# An antibody Fv against a Microviridae nonstructural protein

An arginine on a short loop, flanked by a valine and an asparagine, is the landmark of this site, which otherwise abounds in acidic side chains. The target is a nonstructural protein from an unclassified member of the Microviridae, or possibly one domain of it. All structures and outcomes here are computed predictions, untested by experiment.

Target: MAQLLMAYQMRDVRNDVTFDPFFCFSDGEAKRRIRTLLACPQGSNAFCSHPTEFELYRVGSYDRCKVGFDSCVPVSLGVLSDL

Starting antibody: VH: QVQLVQSGAEVAKPGTSVKLSCKASGYTSTHFRTQWVKQRPGQGLEWIGTIYSSDRVLGYAQKFQGKATLTADKSSKTVYMHLSSLASEDSAVYYCARNEVRGGQFMNYWGQGTSVTVSS VL: DIVMTQSHLSMSTSLGDPVSITCKASQDIDNYLAWYQQKPGQSPRRLIYSASNRAIGVPDRFTGSGAGTDFTFTISSVQAEDLAVYYCQQKYEYPRTFGGGTKLEIK

Computed backbone of the complex, before any changes:
């Protein structure tokens, strides 16, 4: 059974810097992972301190049955504070 | 082609209110940030506030608290600014602007501006 | 609130000459700064984001530099169409704030 992973990046909207991609099986999993990150104590990381200044995008896919990575037209999933 | 289309010029009496709109035309995301900017004749740019498409205000400038109220309608890709208790100093051109990622590029769009004239 | 200061209200230059416009922040804003151009009768246009990155479609003659509190916007060879007012804006925090603007006049 092919396992397709989706690739995600966060963007700091203040300076338009993107972070290293991370992989999840779905948008739902990616959002849950971000919500967990945001639930940490205030000041323990930049995302939970400034959740309105970061946005999430889906940027590609990785099929474990192939060699390589498939980029896509980035799809906005919204600001972290709304996830 | 993406455009931000703002509502038409307004002429209003002192003490009244006006509601301005800013709508994206063309292909755009439903996830967007819109800033509003005031410019009096011959003057510089003043930041009013920024709103996210989920109807979440991200901030107002102190001098516009109580004067300006921002709202957003995500489905119509439209943002509104309500100006209350109009006075002569509110006569200006009001711009909306959005940043958005399209095709992997960081895009910045500005509306054409809406002129508001407050006269007796 | 972070005050953005553009010390020159206007600057005059000749076609083909370089010009630099400065912007000073009242506190460290890292690189969270944008530069805008507003030509007469037009809406503003973003030229530079993150202090030094040119927006898409912006000619190479426009550059930005600096970090922290001191920022510079440079036109390496001024063209006739560069007649405009130039504004900096900090994006470090809310409320966002603009500089007062610098009008470029061409002899």
């Amino acid at each position: 059974m092919a396992q397709l992973l989706m690739a995600y990046q966060m963007r700091d909207v203040r300076n338009d810097v993107t972070f290293d991609p991370f992989f999840c099986f779905s948008d739902g999993e990616a959002k849950r992972r971000i919500r967990t990150l945001l639930a940490c104590p205030q000041g323990s990381n930049a995302f939970c301190s400034h959740p309105t200044e970061f946005e999430l995008y889906r940027v590609g896919s990785y099929d474990r049955c192939k060699v390589g990575f498939d980029s896509c037209v980035p799809v906005s999933l919204g600001v972290l504070s709304d996830l | 082609q993406v455009q931000l289309v703002q509502s038409g010029a307004e002429v209003a009496k002192p003490g009244t209110s006006v509601k301005l709109s800013c709508k994206a035309s063309g292909y755009t995301s439903t996830h967007f940030r819109t800033q509003w900017v005031k410019q009096r004749p011959g003057q510089g740019l003043e930041w009013i506030g920024t709103i996210y498409s989920s109807d979440r205000v991200l901030g107002y400038a102190q001098k516009f608290q109580g004067k300006a109220t921002l709202t957003a309608d995500k489905s119509s890709k439209t943002v509104y600014m309500h100006l209350s208790s109009l006075a002569s100093e509110d006569s200006a051109v009001y711009y909306c602007a959005r940043n958005e990622v399209r095709g992997g590029q960081f895009m910045n769009y500005w509306g054409q501006g809406t002129s508001v004239t407050v006269s007796s | 609130d972070i005050v953005m200061t553009q010390s020159h209200l206007s600057m005059s230059t000749s076609l083909g000459d370089p010009v630099s416009i400065t912007c000073k922040a009242s506190q460290d804003i890292d690189n969270y700064l944008a530069w805008y151009q507003q030509k007469p009768g037009q809406s503003p246009r973003r030229l530079i984001y993150s202090a030094s990155n040119r927006a898409i479609g912006v000619p190479d003659r426009f550059t930005g530099s600096g970090a922290g509190t001191d920022f510079t916007f440079t036109i390496s060879s001024v063209q006739a169409e560069d007649l405009a007012v130039y504004y900096c804006q900090q994006k470090y925090e809310y409320p966002r704030t603009f500089g007062g603007g610098t009008k470029l006049e061409i002899k």

Antibody residues are marked HC (heavy chain) or LC (light chain) and numbered sequentially, not by an antibody numbering scheme. Unmarked residues belong to the target. Each round mutates the current lead, the best design so far, and is judged against it.

## The Arg11 strand and its surroundings

Round 1. What does HC Phe106Ala/LC Ser50Gln do to the starting design?

Prediction: Binding is expected to diminish. In CDR-H3, HC Phe106 rests against Arg11 and Asp16, whereas alanine reaches only Asp16. In CDR-L2, glutamine still meets Asn15 but lacks the serine's hydrogen bond to its backbone. HC His31 also slips off Leu77 and Gly78, while LC Tyr94 gains contact with Glu53. Either mutation could be responsible.

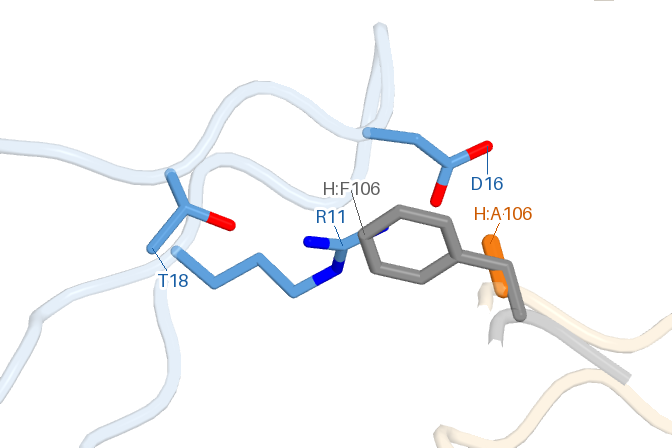
HC Phe106Ala beside Arg11, Asp16 and Thr18, with the old side chain gray, the new one orange and target residues blue. Throughout, dashed lines are the polar contacts of just the one model drawn; some don't hold up in repeat predictions, and the text doesn't count them.

Round 2. How does HC Arg33Lys/HC Val101Trp fare?

Prediction: Computed affinity falls sharply. HC Arg33, in CDR-H1, normally lies against Val13, hydrogen-bonds to the Thr52 backbone and forms a salt bridge with Glu55. HC Val101 nestles against Arg11 and Tyr57. The mutant cannot be placed reliably, so one can only infer that lysine misses arginine's multiple bonds, that tryptophan is too bulky, or both.

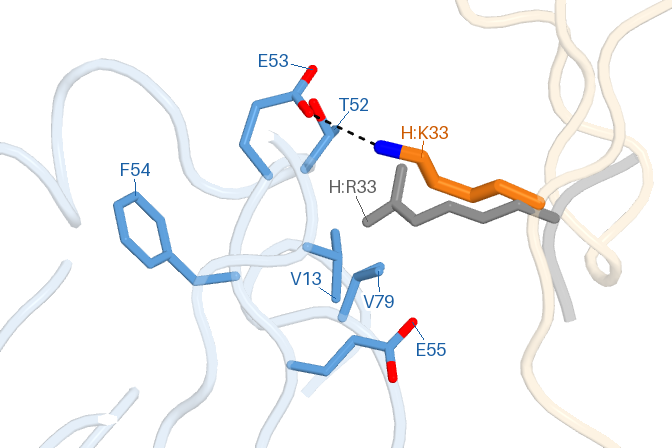
HC Arg33Lys near Val13, Thr52 and Glu55.

## The light chain along Arg14 and Asn15

Round 3. What follows from LC Tyr92Ser, in CDR-L3?

Prediction: The mutation is predicted to boost binding and enters the lead. The tyrosine hydrogen-bonds to Arg14 through its backbone, while the serine merely grazes that residue. The contacts do not explain the gain, though the ring is evidently dispensable.

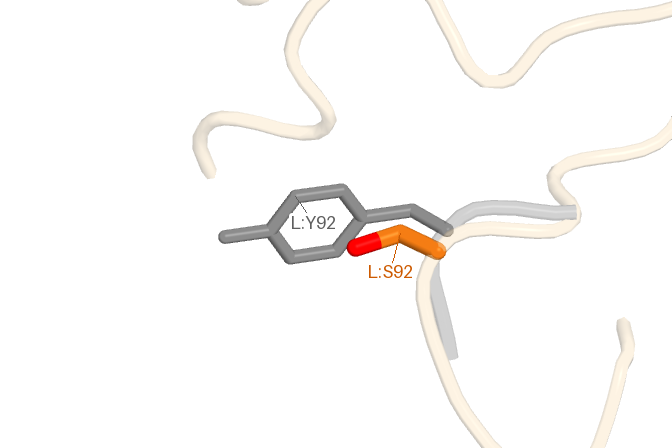
LC Tyr92Ser, with no target residue near enough to draw.

Round 4. What is the effect of LC Ser50Gly/LC Glu93Ser?

Prediction: Modelled affinity rises, and both mutations are carried forward. Glycine gives up the hydrogen bond to the Asn15 backbone and hardly meets that residue. LC 93 has no lasting target contact before or after. Extra room at the loop, or one less negative charge near an acidic site, may help, but the two cannot be separated.

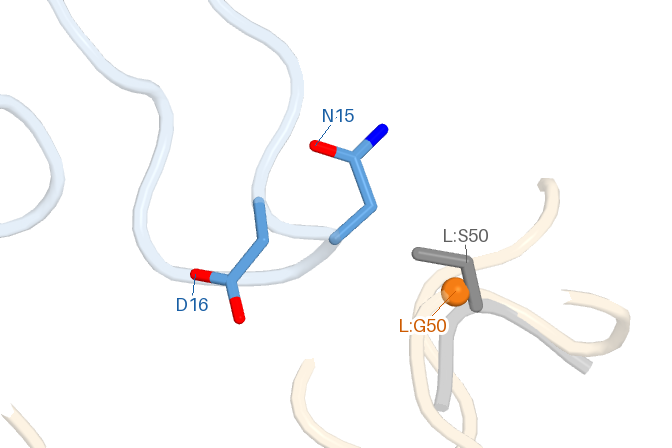
LC Ser50Gly beside Asn15 and Asp16.

Round 5. Where does HC Asn99Pro/LC Tyr32Asn leave the design?

Prediction: Expected affinity holds steady, so the lead stays. LC Tyr32, in CDR-L1, covers Arg14 and Asn15 and hydrogen-bonds to Arg14. Asparagine still leans on Arg14 and bonds to Asn15 instead, perhaps an even trade. HC 99 only brushes Arg11 in either form.

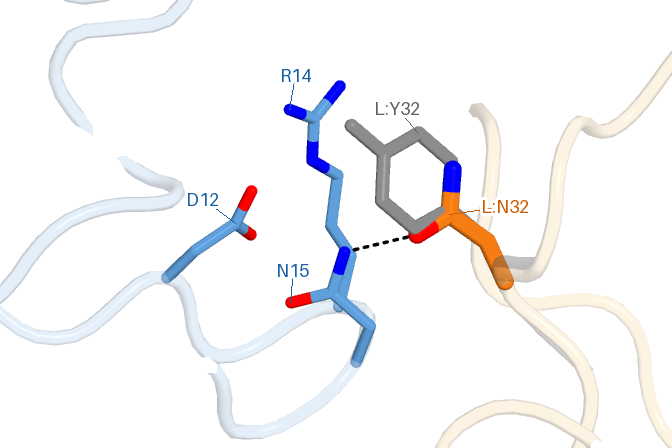
LC Tyr32Asn beside Asp12, Arg14 and Asn15.

## The Gly78–Asp82 edge

Round 6. What happens with HC Tyr52Phe/LC Tyr32Leu?

Prediction: The pair is predicted to diminish binding greatly. HC Tyr52, in CDR-H2, sits against Gly78, Val79 and Asp82 and hydrogen-bonds to the Val79 backbone. Phenylalanine loses that bond and keeps only faint contacts, while leucine retains the loop packing without the bond to Arg14. HC Ser54 also releases Asp82. New links from HC Arg33 to Glu53 and HC Arg56 to Ser81 apparently cannot compensate.

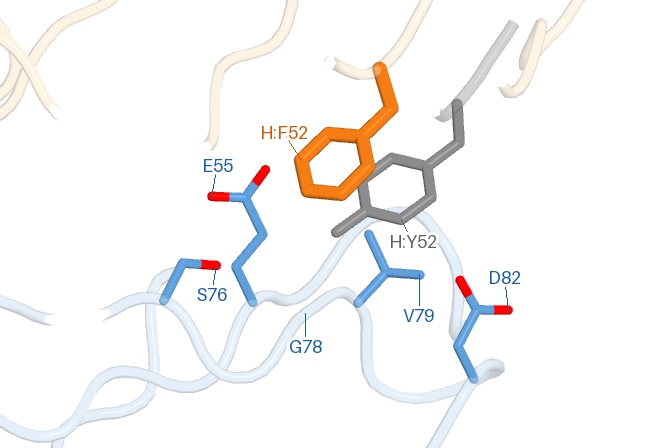
HC Tyr52Phe near Glu55, Gly78, Val79 and Asp82.

Round 7. How about HC Tyr52Phe/LC Tyr94Glu?

Prediction: Predicted affinity falls. Phenylalanine rests on Gly78 and Val79 but loses the backbone bond and the Asp82 contact. LC Tyr94 only skims Thr52 and Glu53, and its replacement puts a negative charge close to Glu53. Both changes plausibly cost something, although HC His31 gains a bond to the Ser76 backbone.

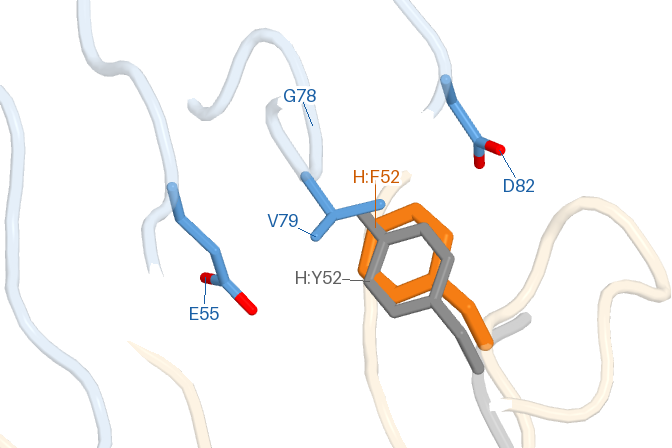
HC Tyr52Phe beside Gly78, Val79 and Asp82.

## Glu53, Glu55 and the adjoining strands

Round 8. What does HC Arg33Glu do by itself?

Prediction: Computed affinity falls steeply. Glutamate keeps the Val13 contact and finds a salt bridge with Arg11, but it loses Thr52 and Glu55 and lies near the like-charged Asp16. HC Tyr52 also loses its hold on Gly78 and the Val79 backbone. This lone mutation suggests that an acid suits these surroundings poorly, even with a new partner.

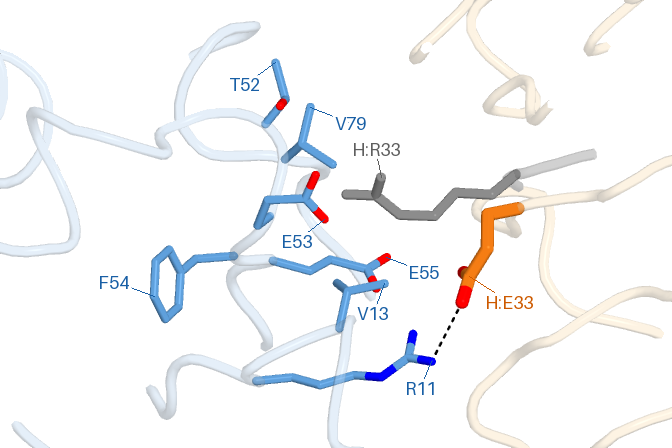
HC Arg33Glu among Arg11, Val13, Thr52 and Glu55.

Round 9. What comes of HC Arg33Phe/HC Glu100Tyr?

Prediction: Binding is predicted to diminish. Phenylalanine preserves the packing against Val13 but can make neither of arginine's polar links. HC Glu100 has only a glancing contact with Arg11, and tyrosine has no consistent one. The lost polar links are the likelier cause.

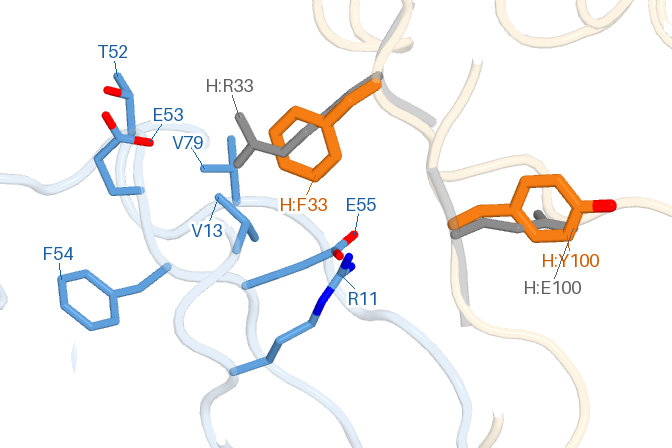
HC Arg33Phe/HC Glu100Tyr near Arg11, Val13, Thr52 and Glu55.

Round 10. How does the complex respond to HC Arg33Val/LC Gly50Arg?

Prediction: Modelled affinity falls a long way, and no dependable binding geometry emerges. Valine is short and uncharged, so it cannot reproduce the bridge to Glu55. Arginine may also crowd Asn15, which glycine scarcely reaches. Their shares of the loss are unknown.

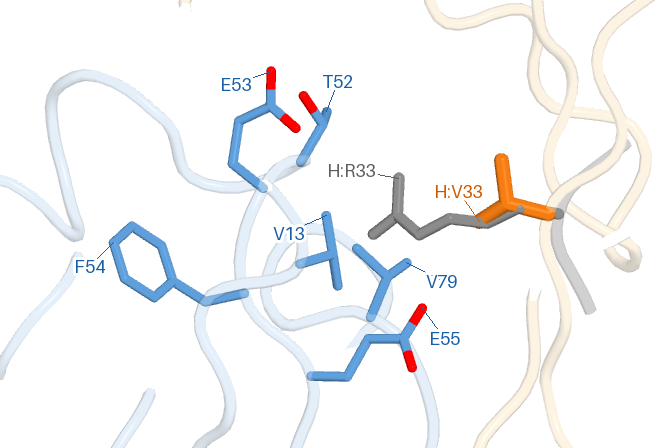
HC Arg33Val, overlaid on the earlier design's pose, near Val13, Thr52 and Glu55.

Round 11. What results from HC Phe106Met/LC Ser92Asp?

Prediction: Expected affinity is essentially unchanged, and neither mutation is kept. In the current lead, HC Phe106 spans Arg11, Asp16 and Thr18. Methionine holds the first two, suggesting that a flexible nonpolar chain can stand in for the ring. LC 92 stays marginal, with aspartate lightly touching Glu53 as well as Arg14.

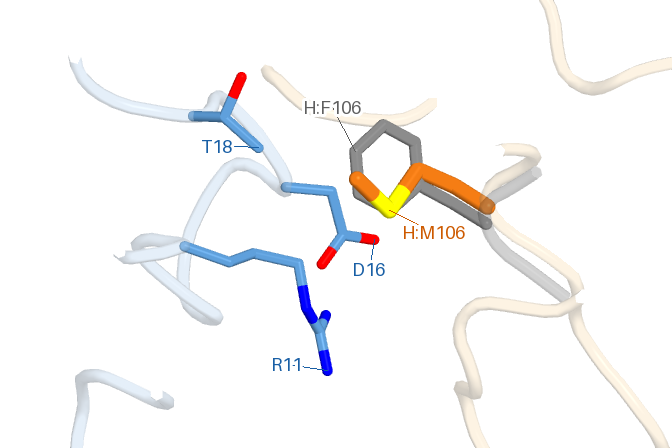
HC Phe106Met beside Arg11, Asp16 and Thr18.

Round 12. What is the outcome of HC Arg33Pro/LC Arg96Glu?

Prediction: A large fall in affinity is predicted. Proline surrenders all of HC Arg33's contacts and just brushes Arg11. In CDR-L3, glutamate loses LC Arg96's salt bridge with Glu53 and only grazes Arg14. HC Tyr52 loses its Val79 bond too. Leaving both target glutamates unpaired probably accounts for much of the decline.

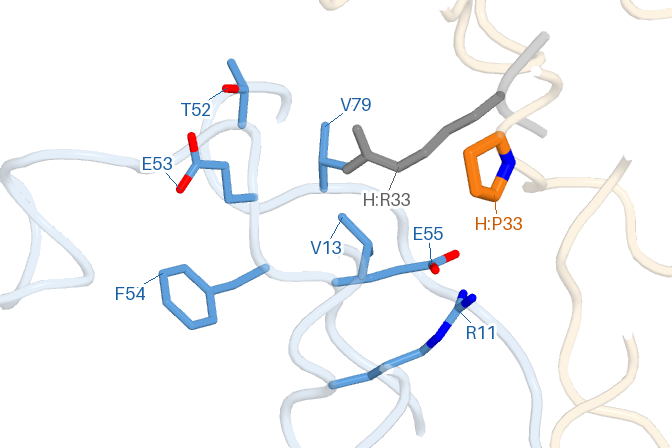
HC Arg33Pro near Arg11, Val13, Glu53 and Glu55.

## CDR-H2 at Val79

Round 13. How does HC Tyr52Gln/LC Arg96Lys compare with the lead?

Prediction: Computed affinity stays level, and the lead is retained. Glutamine keeps only the packing on Val79, while lysine preserves the salt bridge to Glu53. HC Arg33 leaves Val13 and Glu55 to pair with Glu53, and LC Tyr32 gains contact with Asp12. The Val79 hydrogen bond therefore seems dispensable when other contacts rearrange.

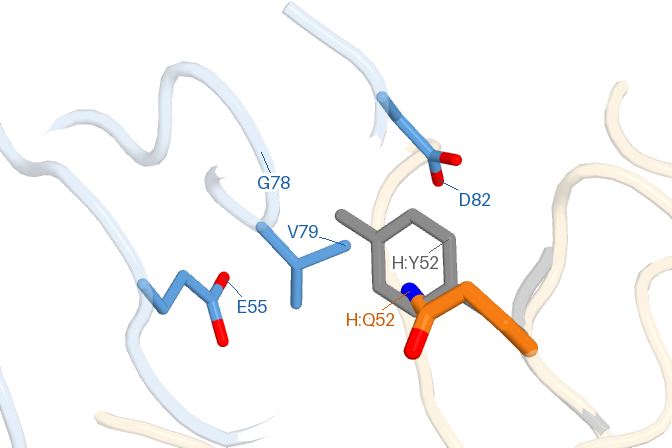
HC Tyr52Gln near Glu55, Gly78, Val79 and Asp82.

Round 14. What does HC Tyr52Trp do?

Prediction: No clear change in binding is expected, so it is not adopted. Tryptophan lies against Glu55, Gly78 and Val79, and exchanges tyrosine's backbone bond for one to Asp82. Tyrosine, glutamine and tryptophan can all donate a hydrogen bond and phenylalanine cannot, which hints that this spot prefers some polarity.

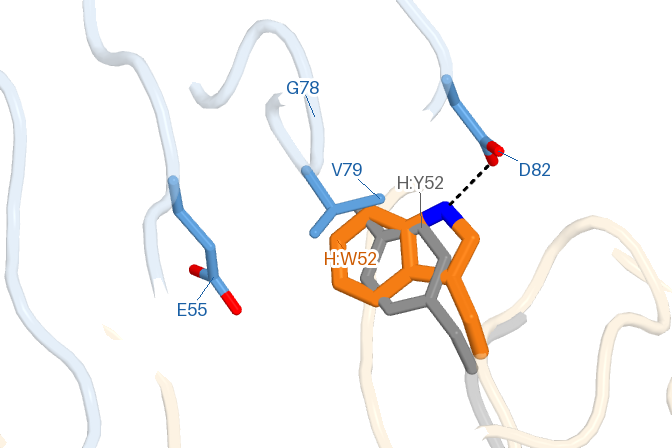
HC Tyr52Trp beside Glu55, Gly78, Val79 and Asp82.

## CDR-H3 and the Arg14–Thr18 stretch

Round 15. What is the effect of HC Arg102His/HC Met107Glu?

Prediction: Predicted affinity rises, and this pair joins the lead. Neither position touches the target consistently, before or after, so the contacts offer no explanation. An indirect effect on the shape or charge of CDR-H3 is possible.

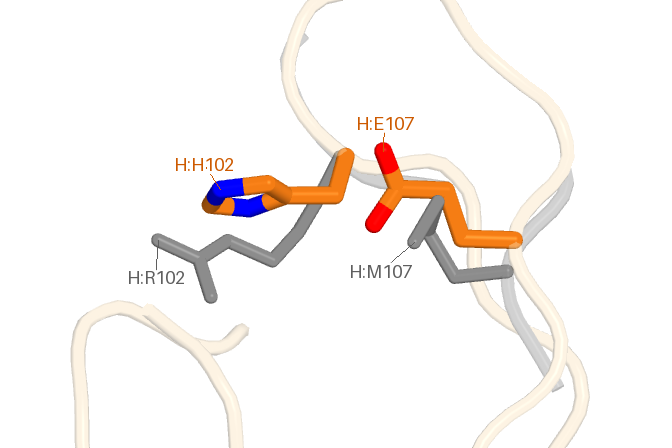
HC Arg102His/HC Met107Glu, with no target residue within drawing range.

Round 16. What happens with LC Tyr32Gln/LC Gly50Leu?

Prediction: These mutations are predicted to diminish binding severely, and the complex has no trustworthy arrangement. They replace the ring covering Arg14 and Asn15 and add bulk next to Asn15. Since LC 32 accepts asparagine in round 5, crowding by leucine is a reasonable but unproven suspect.

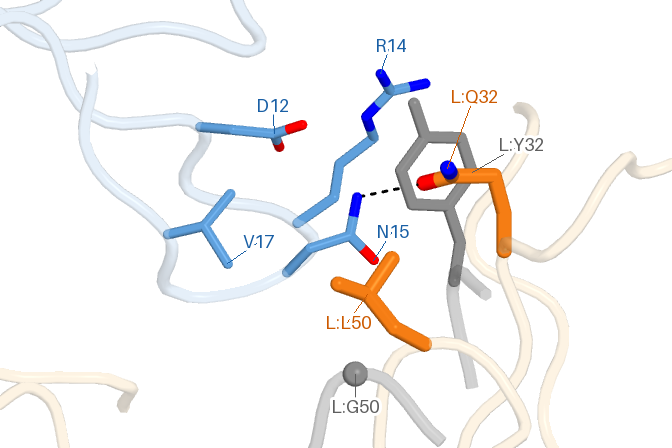
LC Tyr32Gln/LC Gly50Leu near Asp12, Arg14, Asn15 and Val17.

Round 17. How does LC Gly50Gln/LC Lys91Tyr perform?

Prediction: Modelled affinity falls markedly, again without a reliable placement. LC Lys91 lies against Arg14 in the lead, and a rigid ring may fit there badly. Glutamine also enlarges LC 50 beside Asn15, so either could obstruct the loop.

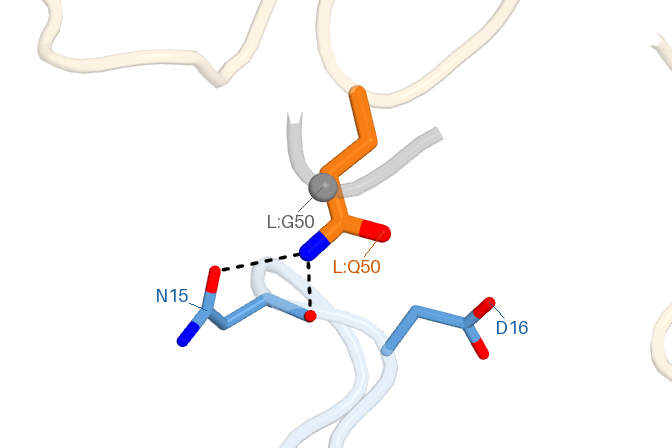
LC Gly50Gln beside Asn15 and Asp16.

Round 18. What follows from HC Phe106Arg/LC Tyr32His?

Prediction: Expected affinity is about the same, leaving the lead in place. Arginine gives up Arg11 but lies along Asp16, forms a salt bridge with it, and hydrogen-bonds to its backbone and to Thr18. Histidine covers Arg14 and Asn15 without tyrosine's hydrogen bond, and HC Arg56 gains a bond to Ser81. Gains and losses may cancel.

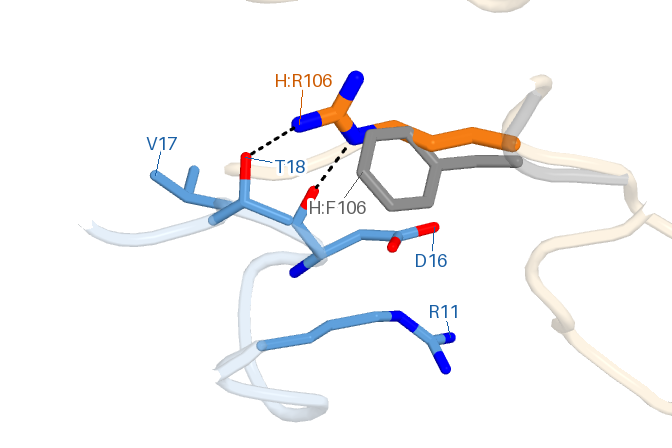
HC Phe106Arg beside Arg11, Asp16 and Thr18.

## The whole interface

The best design carries LC Ser50Gly/LC Tyr92Ser/LC Glu93Ser and HC Arg102His/HC Met107Glu. Its predicted affinity is far above the start's, and its interface is modelled with confidence.

Final antibody: VH: QVQLVQSGAEVAKPGTSVKLSCKASGYTSTHFRTQWVKQRPGQGLEWIGTIYSSDRVLGYAQKFQGKATLTADKSSKTVYMHLSSLASEDSAVYYCARNEVHGGQFENYWGQGTSVTVSS VL: DIVMTQSHLSMSTSLGDPVSITCKASQDIDNYLAWYQQKPGQSPRRLIYGASNRAIGVPDRFTGSGAGTDFTFTISSVQAEDLAVYYCQQKSSYPRTFGGGTKLEIK

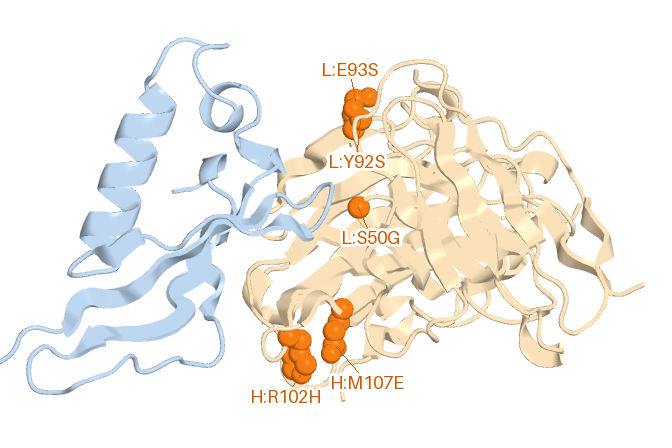
The final complex, with the target pale blue, the binder pale orange and side chains that differ from the start as orange spheres.

The predictions favor positive charges facing the target's acids: HC Arg33 at Glu55, LC Arg96 (or lysine) at Glu53, HC Arg56 at Asp82 and LC Arg46 at Asp16. The last two are never varied. HC 33 has the strongest case, since every design replacing its arginine fares worse, though only glutamate is tried alone.

Around those charges, the models favor a side chain with a polar group at HC 52, against Val79, and a long or large one at HC 106, over Asp16. LC 32 covers Arg14 with tyrosine, and designs with histidine or asparagine there do about as well. HC His31 on Ser76–Gly78, HC Val101 on Arg11, Tyr57 and Pro74, and LC Lys91 on Arg14 complete the main packing.

Small residues are favored at LC 50 and LC 92. The predictions argue against an acid at HC 33 and, on the evidence of paired mutations only, against acids facing Glu53 from LC 94 or LC 96, phenylalanine at HC 52, and added bulk at LC 50, LC 91 or HC 101. All the retained mutations end up with little or no target contact, so the favored approach is to preserve the central contacts and adjust the residues around them.